# A minibinder against archaeal ArsC

The binder covered a surface of ArsC, an archaeal protein, made up of an exposed stretch of backbone, the hydrophobic side chains around it and an acidic loop to one side. All structures and binding effects described here were inferred by computation, and none was observed in an experiment.

Target sequence: MKKRILFICTHNANRSQIAEGFVNNLYSDRYEAYSAGMQPTEINPISIEIMKEIGIDISKYKSKGIEDFLDKEFDYVVMLCDSSVGCPFFPGGKEYIHMNFEDPSVFKGNEEDIMTSYRKLRDEIGKWIKDTFIDSKK

Starting binder, 86 residues: PSLEERIEELVERMKGKSYEERSEILEEFLERFRDEIGVELLEPPKVFRRSDGEPRILVPFKATKSMEEVMEVFQLIEERMIETLR

The binder's third strand paired with the target's backbone at S83, C87 and F89. Its third helix lay against the target's M79, F89, Y96 and H98, while its second strand and the following loop reached the target's L70, D71 and E73. Each candidate carried swaps in the binder and was compared with the template, the best design up to that point. Swaps were carried forward only when a candidate became the template.

## The paired strand and the helix beside it

Swapping L to F at position 58 left predicted affinity about the same. The leucine had rested on the target's I66 and P91, and the larger ring kept both while also reaching P88. There was apparently room for an aromatic group here but little benefit in it, and L58 stayed.

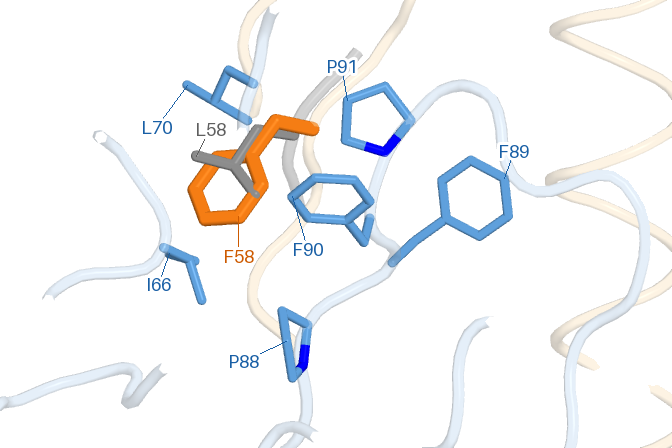
L to F at position 58 near the target's I66, P88 and P91, with the old side chain in gray, the new one in orange and target residues in blue. Throughout, dashed lines are the polar contacts of just the one model drawn; only those that persist from model to model count as bonds in the text.

A candidate with V to L at position 59 and F to T at position 74 was predicted to destabilize the complex greatly. Both positions still touched the target's F89, and position 59 kept its backbone hydrogen bond to it. Threonine offers much less nonpolar surface than phenylalanine, and leucine favors strands less than valine does. Either could have mattered, and both were dropped.

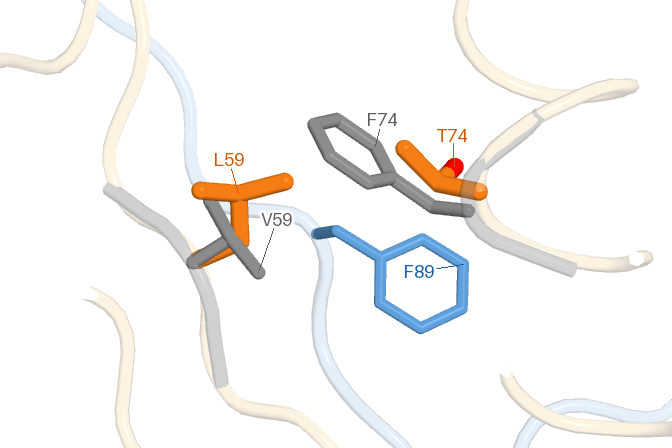
V to L at position 59 and F to T at position 74, beside the target's F89.

With I to M at position 57, predicted affinity increased. Both side chains packed against the target's F89, so the local contacts offered no explanation. Elsewhere, the binder's E78 gained a hydrogen bond to the backbone of the target's G92, which suggested an indirect effect on how the helix sat. This candidate became the template.

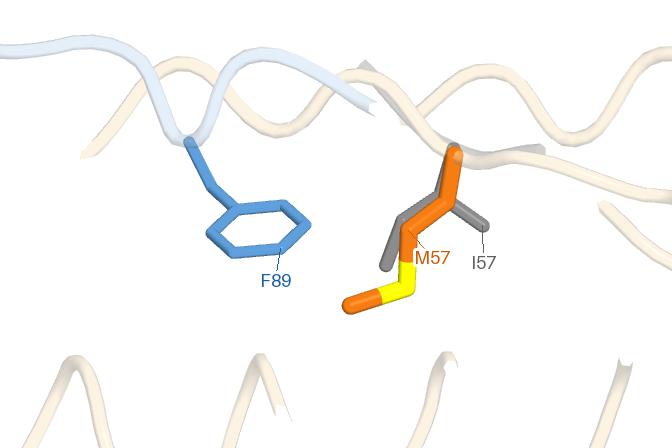
I to M at position 57, next to the target's F89.

Combining V to Y at position 59 with Q to Y at position 75 was expected to reduce affinity sharply. The binder's Y59 kept its backbone bond and packing with the target's F89. Its Y75, however, only grazed the target's F89 and Y96, where glutamine had packed, and the bond from binder E78 to target G92 disappeared. The added rings may have crowded this area, though their effects could not be separated. Neither was kept.

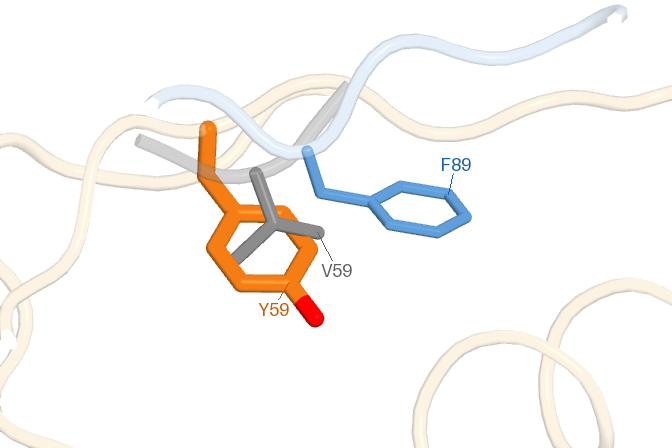
V to Y at position 59, alongside the target's F89.

Predicted affinity decreased after a swap of M to Q at position 71. Methionine had nestled among the target's M79, F89 and Y96, whereas glutamine hardly met them. The binder's M67 also lost the target's M79, and its E78 lost the bond to G92. A polar amide probably suited this hydrophobic patch poorly despite its similar length, and M71 was retained.

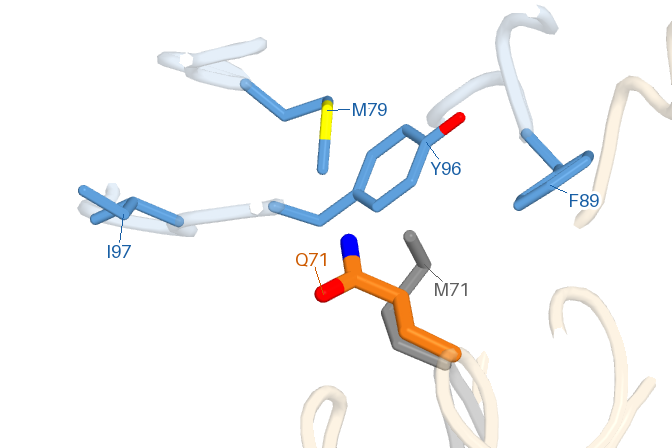
M to Q at position 71, facing the target's M79, F89 and Y96.

P to I at position 60, together with E to Q at position 78, was predicted to stabilize the complex. Proline had only brushed the target's C87 and P88, but isoleucine, a good strand residue, packed on M38 and P88. The binder's Q78 still lay on the target's F89 and P91, with its hydrogen bond moving from the backbone of G92 to that of P91.

The binder's R56 also gained a bond to that backbone, and its D52 no longer sat near the like charge of the target's E73. Binder L42 and V59 lost their packing on target G86 and F89, respectively. Better filling at position 60 and a neutral amide at position 78 were both plausible contributors, but neither was tested alone. Both swaps entered the template.

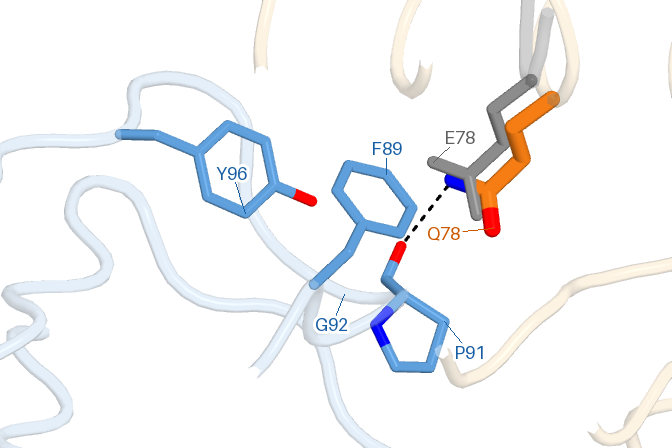
E to Q at position 78, with the target's F89, P91, G92 and Y96.

## The flanks of the paired strand

F to H at position 48 made no appreciable difference to predicted affinity. Phenylalanine had spanned the target's L70 and P91, while histidine reached only P91. The binder's R50 meanwhile exchanged packing on the target's D71 for a salt bridge, which may have offset the loss. The template kept F48.

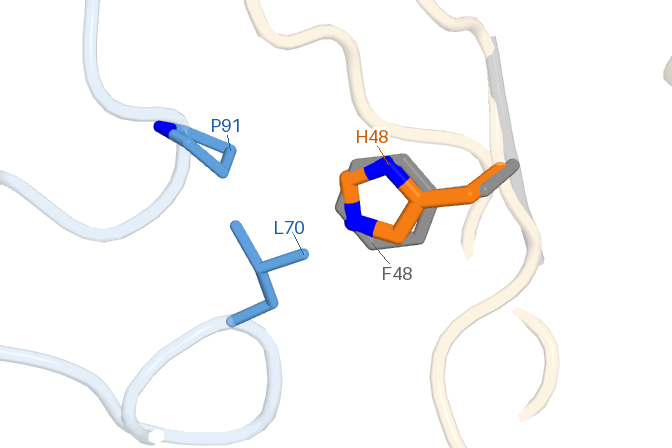
F to H at position 48, near the target's L70 and P91.

The candidate carrying K to T at position 62 and Q to V at position 75 was predicted to be about as stable as the template. Threonine lay against the target's S84 and V85 as lysine had, and valine preserved the packing on F89 and Y96. Shorter, branched side chains seemed sufficient to cover these spots, but the pair was not adopted.

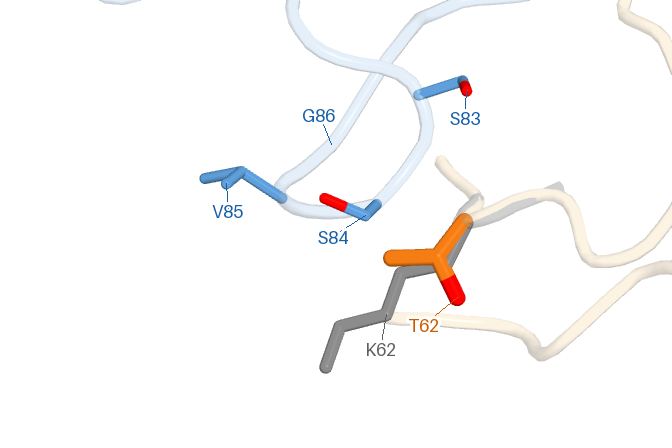
K to T at position 62, by the target's S83 to G86.

A swap of K to M at position 46 was expected neither to enhance nor to reduce affinity. Both residues made only glancing contact with the target's L70. The position was probably too peripheral for a more hydrophobic side chain to help, and K46 remained.

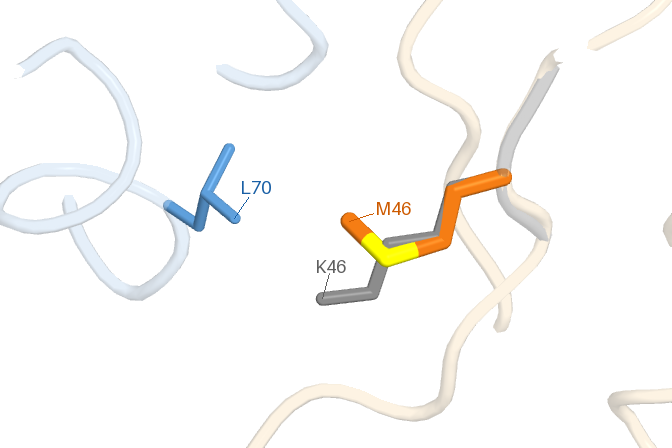
K to M at position 46, near the target's L70.

## Around the target's C87

When F to H at position 61 was paired with M to Y at position 67, predicted affinity decreased. The binder's F61 had packed on the target's C87, P88 and F89. Histidine kept the backbone pairing and added a hydrogen bond to the backbone of C87, but packed only on P88. Tyrosine held the target's M79 and H98 while giving up S83 and C87, and the binder's M71 lost M79. The new bond apparently could not repay the lost packing, and the pair was discarded.

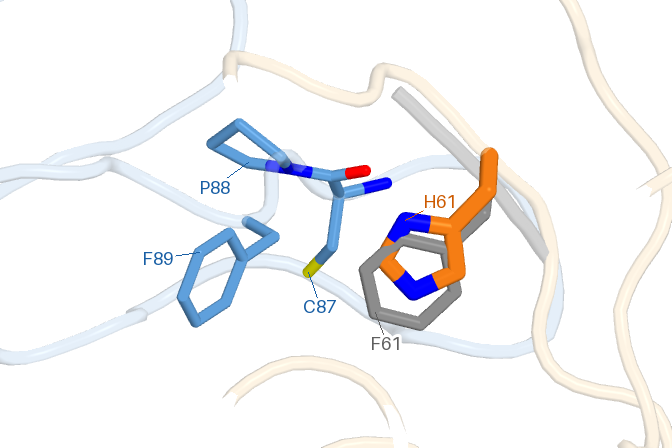
F to H at position 61, with the target's C87, P88 and F89.

F to L at position 61 with M to L at position 67 was predicted to destabilize the complex severely. The binder's L61 retained its backbone bond to the target's C87 but none of the ring's packing, and its L67 no longer reached the target's M79. Hydrogen bonds were also lost from binder A63 to target S83, and from binder R56 and Q78 to target P91. Hydrophobicity alone seemed insufficient here, with shape and reach mattering too. The swaps could not be judged separately, and the template stood.

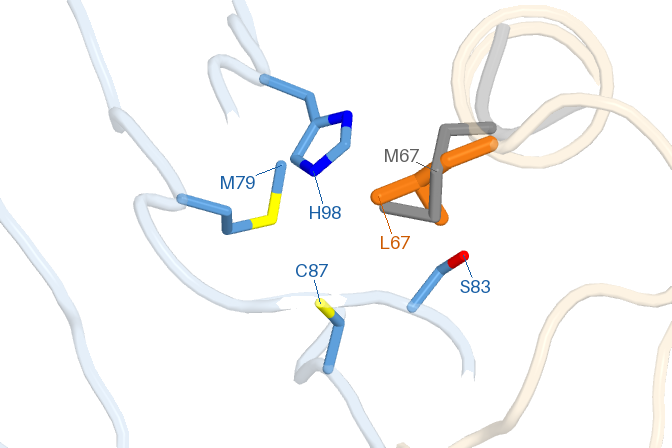
M to L at position 67, among the target's M79, S83, C87 and H98.

## The acidic loop

Predicted affinity held steady with S to E at position 51. Serine had bonded to the target's D71 through both backbone and side chain. Glutamate kept the backbone bond and packed on D71, but brought a like charge close to it. A new bond from the binder's R50 to the backbone of D71 may have compensated. S51 stayed.

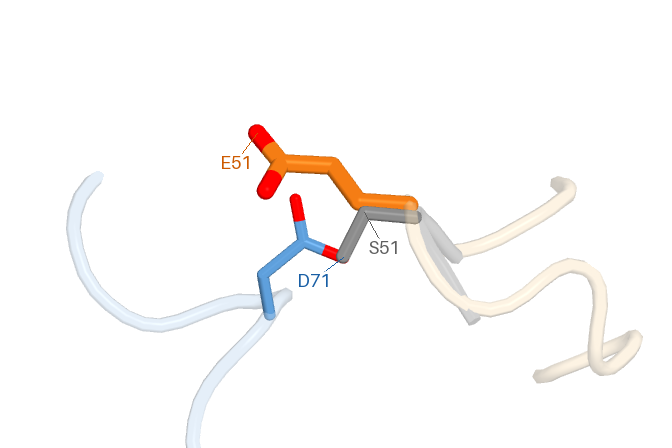
S to E at position 51, beside the target's D71.

Swapping R to K at position 50 had little effect on the predicted stability of the complex. Lysine preserved the salt bridge to the target's E73 and the packing on D71, although it no longer packed on E73. Either positive side chain appeared able to serve this loop, and the template kept arginine.

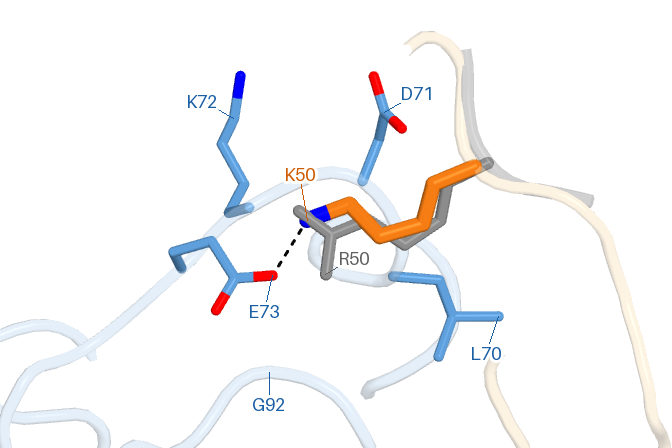
R to K at position 50, with the target's L70 to E73 and G92.

## Along the target's S83 to P88

I to L at position 60, accompanied by A to L at position 63, was expected to reduce affinity. The binder's L60 met the target's M38 and P88, as isoleucine had. Its L63 kept the backbone bond to the target's S83 and added packing there, while its M67 lost both S83 and M79. Extra bulk at position 63 may have displaced that methionine, though a cost at position 60 could not be excluded. Neither swap was carried forward.

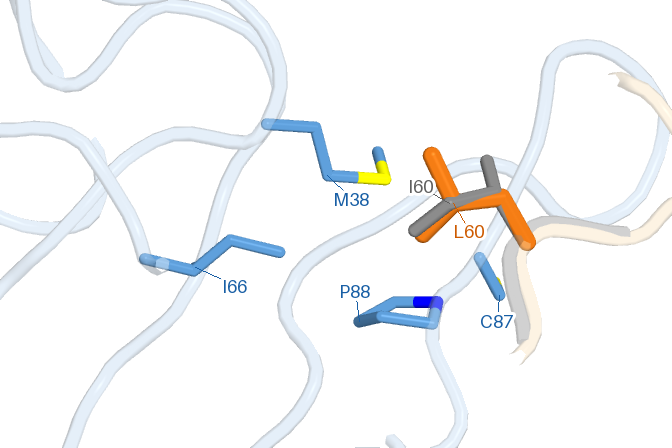
I to L at position 60, near the target's M38, I66, C87 and P88.

For L to I at position 42, predicted affinity was essentially unchanged. Leucine had skimmed the target's V85 and G86, and isoleucine settled against G86. A glycine offers little surface to bury, which may explain why the closer contact added nothing. L42 remained.

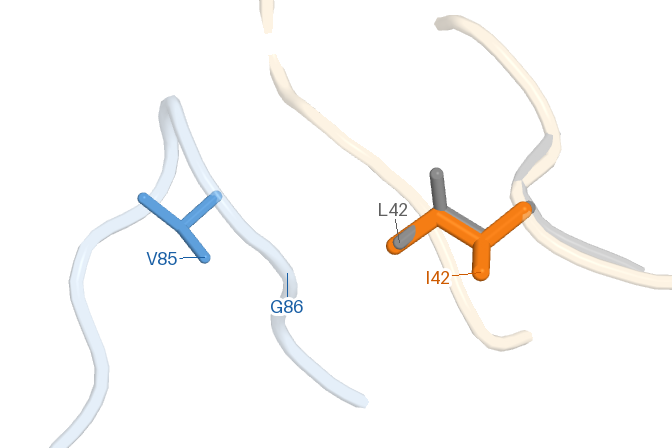
L to I at position 42, by the target's V85 and G86.

K to R at position 62 was predicted neither to stabilize nor to destabilize the complex. Arginine lay over the target's S84 and V85 just as lysine had. Given the earlier candidate with threonine, this position seemed to need simple coverage more than a particular charge or length. The swap was not kept.

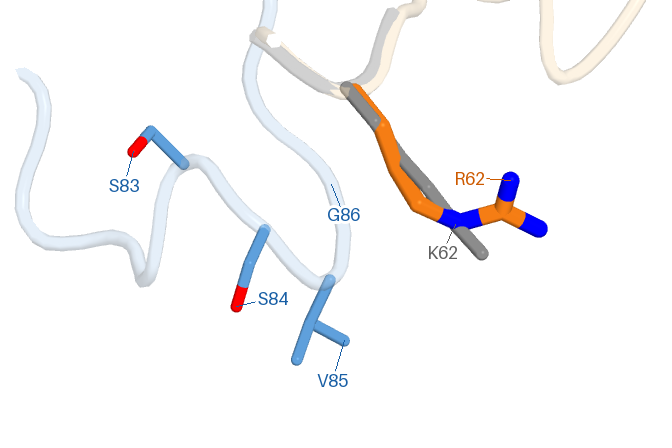
K to R at position 62, over the target's S83 to G86.

## Between the target's F89 and D71

A swap of M to F at position 57 was expected to leave affinity much as it was. The ring packed on the target's F89 as methionine had. Elsewhere, binder R50, L58 and Q75 lost their packing on target D71, P91 and F89, respectively, without an evident net cost. Placing another ring by F89 brought no clear advantage, and M57 stayed.

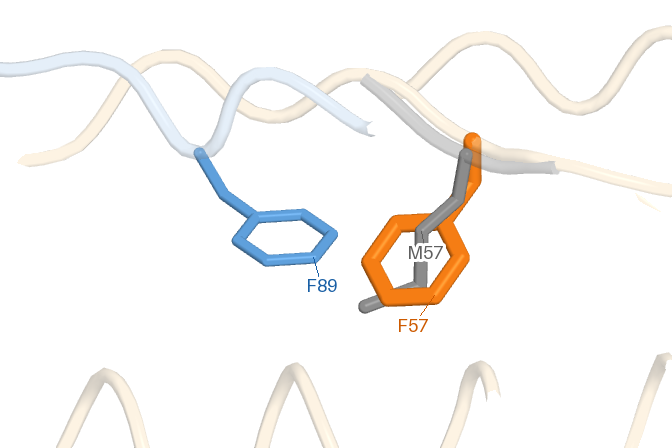
M to F at position 57, against the target's F89.

With S to D at position 51 and V to I at position 59, predicted affinity scarcely moved. Aspartate, like glutamate before it, kept the backbone bond to the target's D71 and packed there despite the like charge. Isoleucine maintained the backbone pairing with the target's F89, perhaps because it shares valine's strand-friendly branching. The template was unchanged.

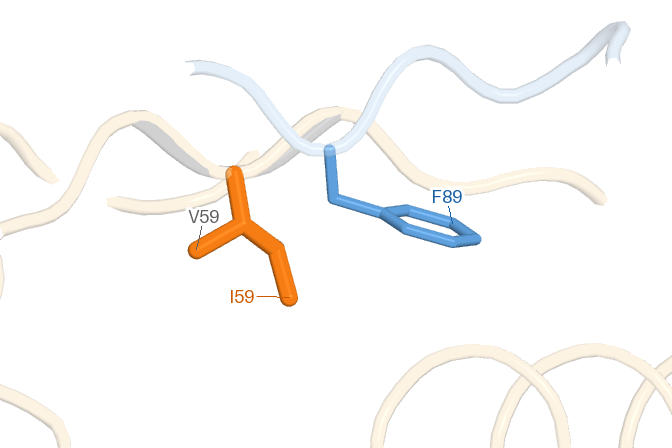
V to I at position 59, next to the target's F89.

M to I at position 57, which restored the starting residue, left predicted affinity about level. Packing on the target's F89 persisted, and the binder's R50 gained a salt bridge and a hydrogen bond to the backbone of the target's D71. Methionine's earlier advantage therefore seemed to depend on context, possibly on the bond from binder E78 to target G92 that this template no longer had. M57 was retained.

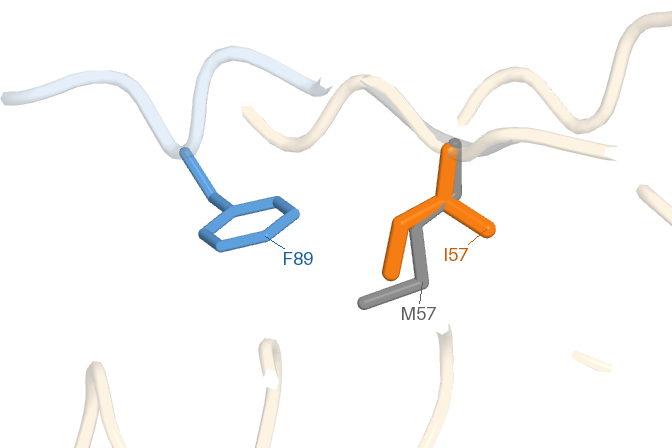
M to I at position 57, beside the target's F89.

## The interface as a whole

The best design carried I to M at position 57, P to I at position 60 and E to Q at position 78. Its predicted affinity increased greatly over that of the starting binder, and its interface was modelled with confidence.

Final binder: PSLEERIEELVERMKGKSYEERSEILEEFLERFRDEIGVELLEPPKVFRRSDGEPRMLVIFKATKSMEEVMEVFQLIQERMIETLR

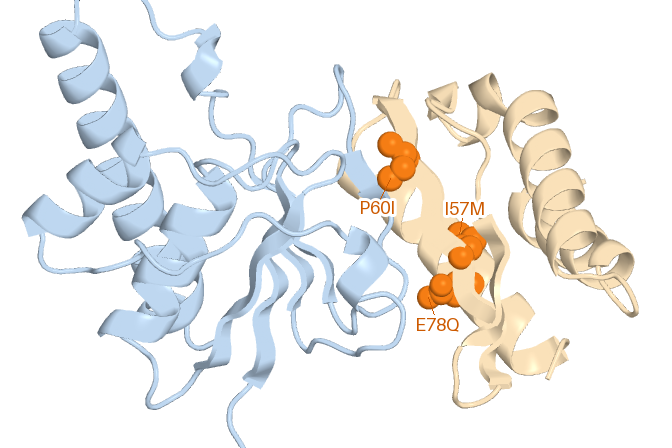
The final complex, with the target in pale blue, the binder in pale orange and the side chains that differ from the start as orange spheres.

## What ArsC wants from a binder

The predictions favored a strand that paired with the target's F89, C87 and S83 through binder positions 59, 61 and 63, with close hydrophobic packing around it. The binder's M71, lying on the target's M79, F89 and Y96, had the most direct support. Paired swaps also pointed to phenylalanine at positions 61 and 74, methionine at position 67, valine or isoleucine at position 59 and a small residue at position 63. Isoleucine at position 60 and glutamine at position 78 were favored together, reaching the target's M38, P88 and P91.

Binder positions 57 and 58 accepted more than one hydrophobic side chain, and position 50 supplied a positive charge for the target's E73 with either arginine or lysine. Positions 42, 46, 48, 51 and 62 tolerated the swaps tried there.

The predictions argued against a polar residue at position 71 and against combinations that thinned the packing around the target's M79, C87 and F89. They also gave reason to avoid added bulk at binder positions 59, 63 and 75, although each of those warnings came from paired swaps.